# Stepwise replacements in an antibody Fv against YtxJ

The target is the bacillithiol system redox-active protein YtxJ from Bacteroidota, possibly a single domain of it.

Target sequence: MGLFDKMFSSEKKQEKEEKSVTPWIDLNSMAQLDQLEERSKERTVAILKHSTTCGISRMVLKMFESDYNLDENEPIDLYFLDLRAHRDISNAIAERLRVKHESPQLIVLKNGEVVHHSSHQAISADKLKELI

Starting Fv, numbered sequentially along each chain: VH: DVQLQESGPSLVKPSQTLSLTCSVTGDDIDWDNWSWIRKFPGNRLEYMGFVYTSDSALYNPSLKSRISITRDTSKNQYYLDLNSVTTEDTATYYCANEGGEYWGQGTLVTVSA VL: DIVLTQSPATLSVTPGNSVSLSCRASQSVDDDLHWYQQKSHESPRLLIKYATELESGIPSRFSGSGSGTDFTLSINSVETEDFGMYFCQQSNGFPYTFGGGTKLEIK

The two are predicted to dock like this:
Amino acid sequence: MGLFDKMFSSEKKQEKEEKSVTPWIDLNSMAQLDQLEERSKERTVAILKHSTTCGISRMVLKMFESDYNLDENEPIDLYFLDLRAHRDISNAIAERLRVKHESPQLIVLKNGEVVHHSSHQAISADKLKELI
Amino acid sequence: DVQLQESGPSLVKPSQTLSLTCSVTGDDIDWDNWSWIRKFPGNRLEYMGFVYTSDSALYNPSLKSRISITRDTSKNQYYLDLNSVTTEDTATYYCANEGGEYWGQGTLVTVSA
Amino acid sequence: DIVLTQSPATLSVTPGNSVSLSCRASQSVDDDLHWYQQKSHESPRLLIKYATELESGIPSRFSGSGSGTDFTLSINSVETEDFGMYFCQQSNGFPYTFGGGTKLEIK
């Protein structure tokens, strides 16, 4: 049992290592929003706001994931927010961080402060390397 | 349920501006992107563009400089303005959300002298 | 612009039989290919999104397949309400574009 599982897991991980696996943390509660602000004092925190009914949002997500190349040991927490499922979290982000709501939108925090935000086709995973 | 309804003129003269309104009920327009799509005689469909929640818009290059898509969140409406129309702009105009889940009934606009 | 070519232009079928409609893209659109039905005097109705995902409320006799450049809409056991126009649409690149349509008619 363990040998076959290890073999299959190894093969699957090796295929994924050719394409960087994006380490998304689902942002699905207000409590997480409080936690990520505090985490930003020790790590870079990025939030990608995504709309499931938006073709541009899907296009941007595919490009972001394709271009993402940060090592899992980098000091960054990467959050994914489904805007349609969590309008309350999206509104709280706009109010607390004073960033106008956009869809899709990337917001990056350090020390409780927004150090970058971009929207639509300007969103790029390469930007994250510059900000960690 | 989300419902969309087009309104505006059915006849426009060449060189004038075609102005249409889409009224949205059942959801707040701040939570989607909103499109105009037209169907020409002969069943050819053209995606004209859409407006983002930021009020910026993305336009088909074939219509650039002639097209404007705007919205009014207080009325839960969004609008099409197409400048300098010709008979080639005769079509049925639809409003829809960007993903195509919801469509208005369509409104035929004829451009004729 | 990404050109979508649908074939055949017209497809005649006896109710109860199965059919397949083709859409070919001028370049890869990955799985960003959607299928619509439009009956006379109605607006388009989304059937399949992202090549294979059946939209809520659409009968399971409809299915989509393909990726990249070649896509198929299949209708198992065509019913009389299925006659009308079928369009594919891509959202891989802007401007989004539609195919020229396939008319499904009674044989």

All structures and binding effects described here are computed predictions, not measurements.

## Step 1: H:D32S/H:L58K/L:D30G/L:Y50W

H: and L: mark the binder's heavy and light chains, and unprefixed residues are the target's. In the parent, meaning the best design so far, H:Asp32 forms a salt bridge with Arg84 and L:Tyr50 rests against Arg58. H:Leu58 grazes Ile56, and L:Asp30 grazes Lys62.

The predicted change in binding is a large decrease. No reliable pose emerges, so the cause is uncertain. Removing acids and adding a lysine may suit this arginine- and lysine-bearing surface poorly.

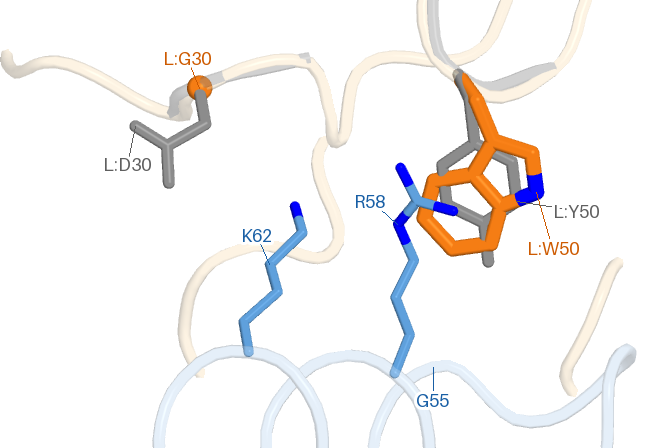
L:Y50W and L:D30G near Gly55, Arg58 and Lys62, with the variant laid onto the parent's pose (old side chains gray, new ones orange, target residues blue). The close-ups each come from a single predicted structure, whose polar contacts are dashed; the text follows the consensus of the predictions, so the two can differ.

## Step 2: H:D27G/L:D31E

H:Asp27 pairs with Arg87, and L:Asp31 with Arg58 and Lys62.

Introducing these replacements lowers the predicted affinity. L:Glu31 preserves the salt bridges, but H:Gly27 makes no lasting contact, and H:Asp32 loses Arg84. Weaker charge pairing by the first heavy-chain loop is the likelier cause.

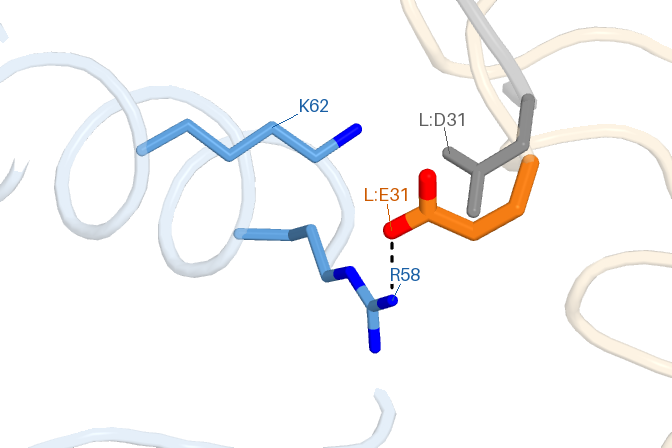
L:D31E beside Arg58 and Lys62.

## Step 3: H:D27N/H:S54D/H:E98G/H:G99K

H:Asp27 pairs with Arg87, and H:Ser54 hydrogen-bonds to Glu102. H:Glu98 lies against Cys54 and bonds to the backbone of Gly55 and Ile56, while H:Gly99 brushes Thr53.

Relative to the parent, predicted binding deteriorates sharply, and the complex cannot be placed with confidence. Glycine cannot supply the side-chain bonds of H:Glu98, asparagine lacks the charge for Arg87, and H:Asp54 may repel Glu102. Any of these could contribute.

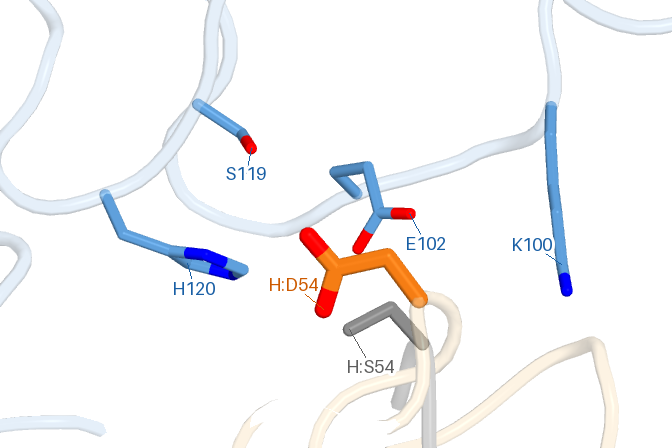
H:S54D with Lys100, Glu102, Ser119 and His120.

## Step 4: H:W31Y/H:E98D/L:Y96F

H:Trp31 lies against Arg87, Ser90 and Asn91, and its backbone bonds to Arg84. H:Glu98 bonds to the backbone of Gly55 and Ile56, and L:Tyr96 to that of Ile56.

With these replacements included, the binder is expected to track the parent closely. H:Tyr31 hydrogen-bonds to Ser90 and Asn91, H:Asp98 keeps the backbone bonds, and L:Phe96 trades its bond for packing on Ile56. These positions seem to tolerate related side chains. The parent stays.

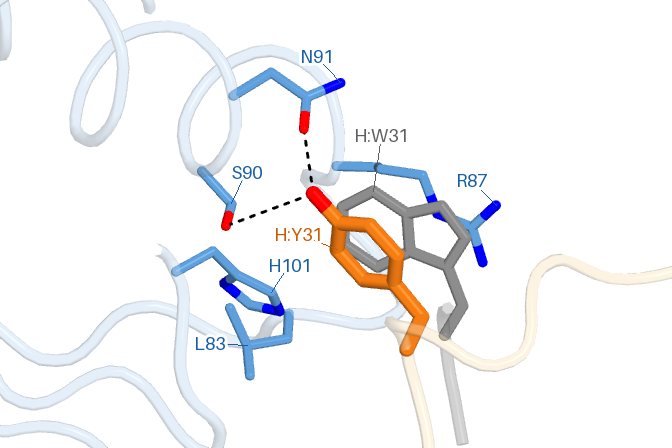
H:W31Y among Leu83, Arg87, Ser90, Asn91 and His101.

## Step 5: H:W31Y/H:D32G/H:N33E/H:Y52F

H:Trp31 covers Arg87, Ser90 and Asn91, and H:Asp32 pairs with Arg84. H:Asn33 lightly touches Cys54 and Ser103, and H:Tyr52 sits against Ile56 and His120.

If we introduce this set, predicted binding holds steady, so the parent stays. H:Tyr31 again bonds to Ser90 and Asn91, H:Glu33 bonds to Ser103, and H:Phe52 preserves the packing. H:Gly32 gives up the salt bridge, but H:Asp27 picks up Arg84, and H:Glu98 loses its bond to Ile56. Gains and losses may cancel.

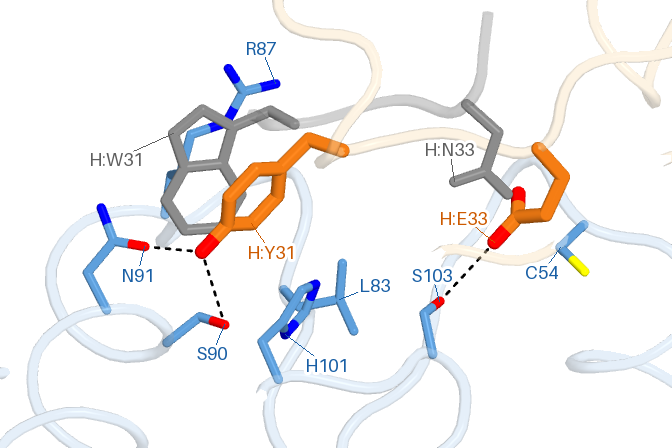
H:W31Y and H:N33E with Cys54, Leu83, Arg87, Ser90, Asn91, His101 and Ser103.

## Step 6: H:D55W/H:G99E/L:Y96E

H:Asp55 and H:Gly99 only skim Lys100 and Thr53, respectively. L:Tyr96 bonds to the Ile56 backbone.

The computed effect on binding is a steep decrease, with no dependable pose. One possibility is that L:Glu96 puts a charge beside nonpolar Ile56, where shedding water is costly. The added bulk at the heavy-chain positions could also interfere.

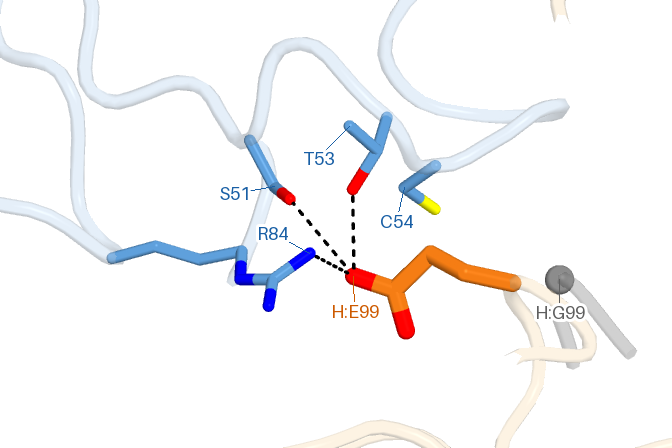
H:G99E near Ser51, Thr53, Cys54 and Arg84.

## Step 7: H:D27A/H:F50L/H:T53S

H:Asp27 pairs with Arg87, H:Phe50 rests on Ile56, and H:Thr53 grazes His101, Glu102 and Ser103.

Introducing the set reduces the predicted affinity and leaves the pose uncertain. Every variant lacking H:Asp27 has now fallen behind, which suggests its charge matters, although it is never replaced alone.

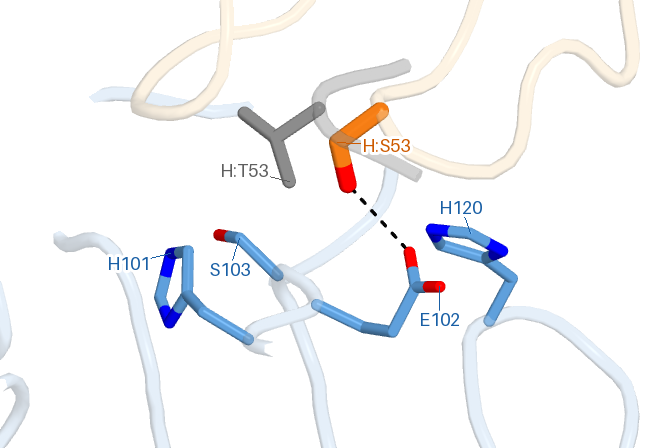
H:T53S near His101, Glu102, Ser103 and His120.

## Step 8: H:D32S/L:D31E/L:D32Q

H:Asp32 pairs with Arg84, while L:Asp31 and L:Asp32 each engage Arg58 and Lys62.

Against the parent, predicted binding deteriorates greatly, and no trustworthy pose is found. L:Glu31 keeps its salt bridges in step 2, and step 5 tolerates losing H:Asp32. Neutralizing L:Asp32 is therefore a reasonable suspect, though H:Ser32 also appears in the large drop of step 1.

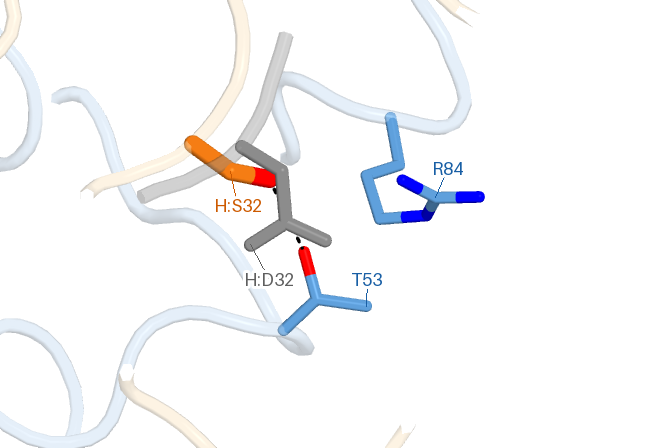
H:D32S near Thr53 and Arg84.

## Step 9: H:T53N/H:E98D/L:Y96M

H:Thr53 barely reaches His101, Glu102 and Ser103. H:Glu98 bonds to the backbone of Gly55 and Ile56, and L:Tyr96 to that of Ile56.

With this set in place, the binder is expected to outbind the parent, and it becomes the new parent. H:Asn53 bonds to the backbone of His101 and Ser103, H:Asp98 keeps its backbone bonds, and L:Met96 settles against Gly55, Ile56 and Met59. H:Asp32 loses Arg84.

An amide suits exposed backbone, and flexible methionine suits a nonpolar patch. Since H:E98D also appears in the neutral step 4, the other replacements are the likelier contributors.

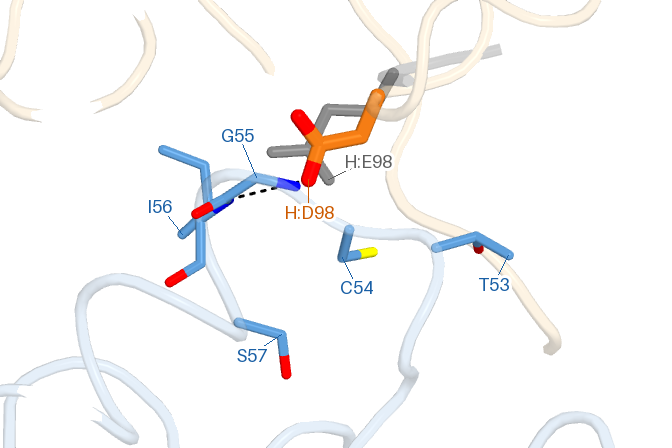
H:E98D beside Thr53, Cys54, Gly55, Ile56 and Ser57.

## Step 10: H:N53P/H:D98E/L:E55Q/L:S91T

H:Asn53 bonds to the backbone of His101 and Ser103, and H:Asp98 to that of Gly55 and Ile56. L:Glu55 has no stable contact, and L:Ser91 brushes Gly55 and Met59.

If we make these replacements, we see looser predicted binding. H:Pro53 only leans on His101, and H:Glu98 keeps the bond to Gly55 but not Ile56. The light-chain positions change little. Proline cannot donate a hydrogen bond, which plausibly explains part of the decline.

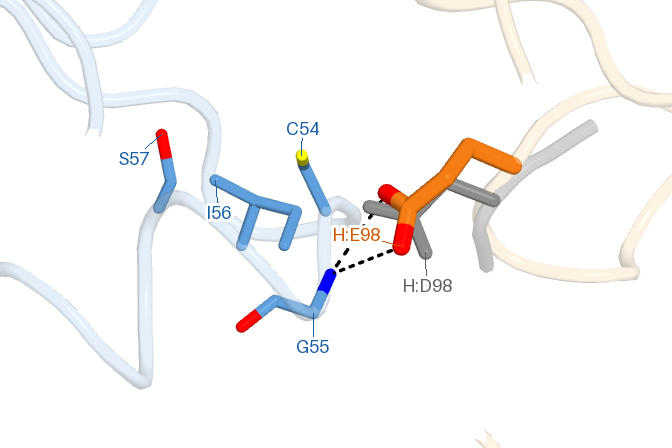
H:D98E beside Cys54, Gly55, Ile56 and Ser57.

## Step 11: H:F50N/L:Y50L

H:Phe50 lies against Ile56, and L:Tyr50 against Arg58.

The predicted change in binding is an increase, and both replacements are carried forward. H:Asn50 still touches Ile56, while L:Leu50 contacts Cys54 as well as Arg58. Nearby, H:Asn33 gains bonds to Ser57 and the Ser103 backbone. Smaller side chains may let the loops seat better, although the two effects cannot be separated.

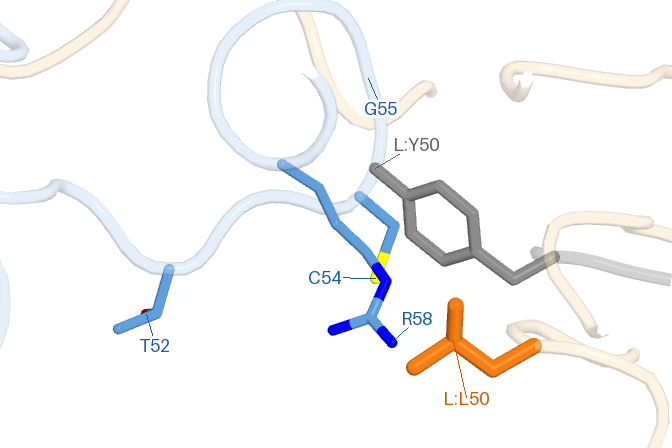
L:Y50L with Thr52, Cys54, Gly55 and Arg58.

## Step 12: H:D30E/H:N33E

The backbone of H:Asp30 bonds to His101, and H:Asn33 bonds to Ser57 and the Ser103 backbone.

Introducing the pair raises the predicted affinity, giving a new parent. H:Glu33 reaches His120, packing and hydrogen-bonding there, while H:Glu30 only grazes His101. Several other contacts disappear, and H:N33E is also part of the neutral step 5, so the contacts do not clearly explain the gain.

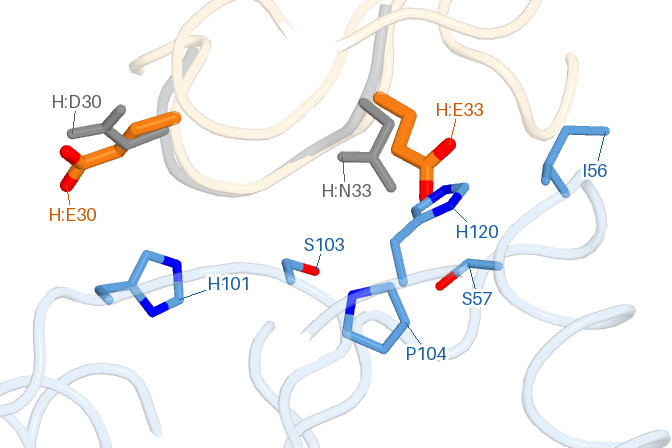
H:N33E and H:D30E with Ile56, Ser57, His101, Ser103, Pro104 and His120.

## Step 13: H:E33Y/H:Y52D/H:S54D

H:Glu33 bonds to His120, H:Tyr52 rests against that same histidine, and H:Ser54 bonds to Lys100.

Compared with the parent, predicted binding falls steeply. The pose shifts, with H:Tyr33 lying on Cys54 and Ile56 and both new aspartates bonding to His120. H:Asp54 sits close to the like-charged Glu102, and H:Asp98 loses its bond to Ile56. Repulsion is a plausible cause, consistent with step 3, though losing the ring at H:52 may also matter.

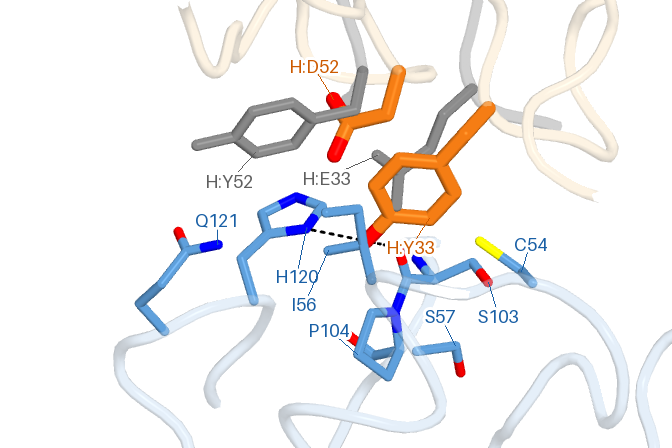
H:E33Y and H:Y52D with Cys54, Ile56, Ser57, Ser103, Pro104, His120 and Gln121.

## Step 14: H:N50F/H:N53P/L:M96Y

H:Asn50 now only skims Ile56, and H:Asn53 bonds to Glu102 and Ser119. L:Met96 nestles against Gly55, Ile56 and Met59.

Carrying these replacements, the binder is expected to underperform the parent. H:Phe50 packs against Ile56, and L:Tyr96 bonds to the backbone of Gly55 and Ile56 but gives up Met59. The pose moves, and H:Pro53 again makes no hydrogen bonds. Proline is a suspect shared with step 10, though the restored rings may also crowd the site.

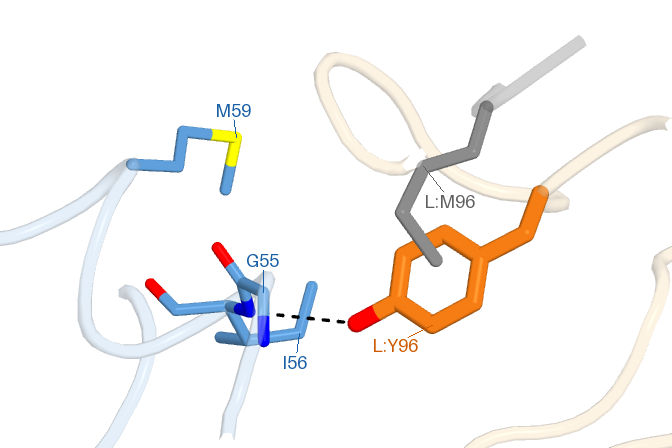
L:M96Y beside Gly55, Ile56 and Met59.

## Step 15: H:Y52F/H:D55E/H:G100L/L:Q27Y

H:Tyr52 lies against His120. H:Asp55, H:Gly100 and L:Gln27 make no sustained target contact.

If we introduce this set, we see tighter predicted binding, and it is kept. H:Phe52 spans Ile56 and His120, L:Tyr27 reaches Ser10, and H:Glu33 switches from His120 to Ser51 and Ser103. H:Glu55 and H:Leu100 still have no steady contact. The added packing may help, but H:Y52F also occurs in the neutral step 5, so it cannot take the credit alone.

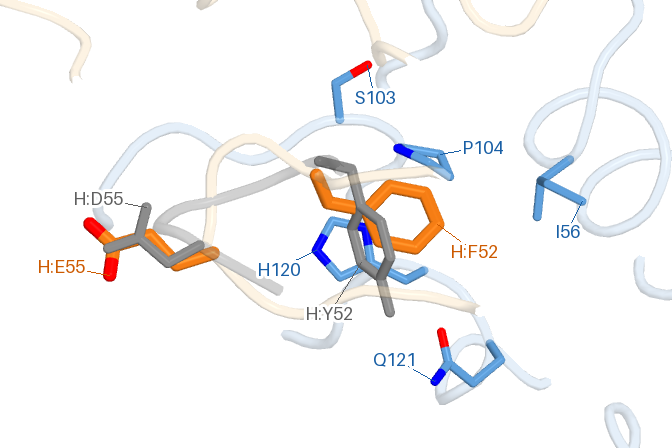
H:Y52F and H:D55E with Ile56, Ser103, Pro104, His120 and Gln121, with the old binder laid onto the new pose.

## The final design

The best design combines the replacements of steps 9, 11, 12 and 15. It is predicted to bind far better than the starting Fv, with a confidently modelled interface.

Final sequence: VH: DVQLQESGPSLVKPSQTLSLTCSVTGDDIEWDEWSWIRKFPGNRLEYMGNVFNSESALYNPSLKSRISITRDTSKNQYYLDLNSVTTEDTATYYCANDGLEYWGQGTLVTVSA VL: DIVLTQSPATLSVTPGNSVSLSCRASYSVDDDLHWYQQKSHESPRLLIKLATELESGIPSRFSGSGSGTDFTLSINSVETEDFGMYFCQQSNGFPMTFGGGTKLEIK

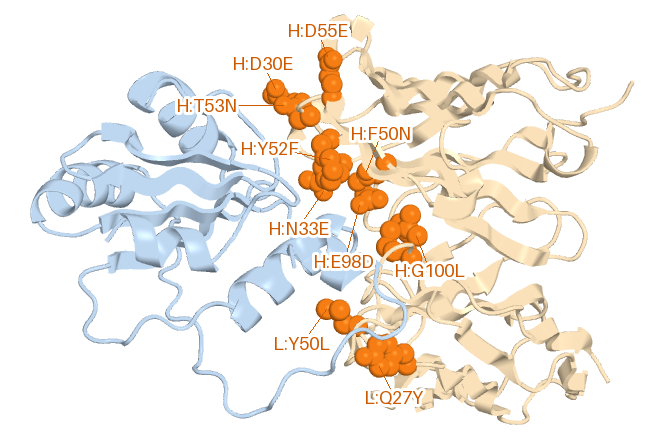
The whole final complex, with the target pale blue, the binder pale orange and side chains that differ from the start as orange spheres.

## What this target wants from a binder

The predictions favor acids facing two basic patches. In the final model, H:Asp27 pairs with Arg87, H:Asp32 and H:Glu101 pair with Arg84, and L:Asp30, L:Asp31 and L:Asp32 serve Arg58 and Lys62. An aromatic at H:31, tryptophan or apparently tyrosine, covers Arg87, Ser90 and Asn91.

Around Cys54, Gly55, Ile56 and Met59, they favor nonpolar packing from L:Leu50, L:Met96, L:Phe94 and H:Phe52, with an acid at H:98 bonding to the target's backbone and the smaller asparagine at H:50. Along His101 to Ser103 and at His120, they favor hydrogen-bonding side chains such as H:Glu33, H:Asn53 and H:Ser54.

They disfavor designs that remove the charge at H:27 or L:32, put an acid at H:54 beside Glu102 or at L:96 beside Ile56, or place proline at H:53. Because every step changes several residues, these preferences remain inferences from combinations.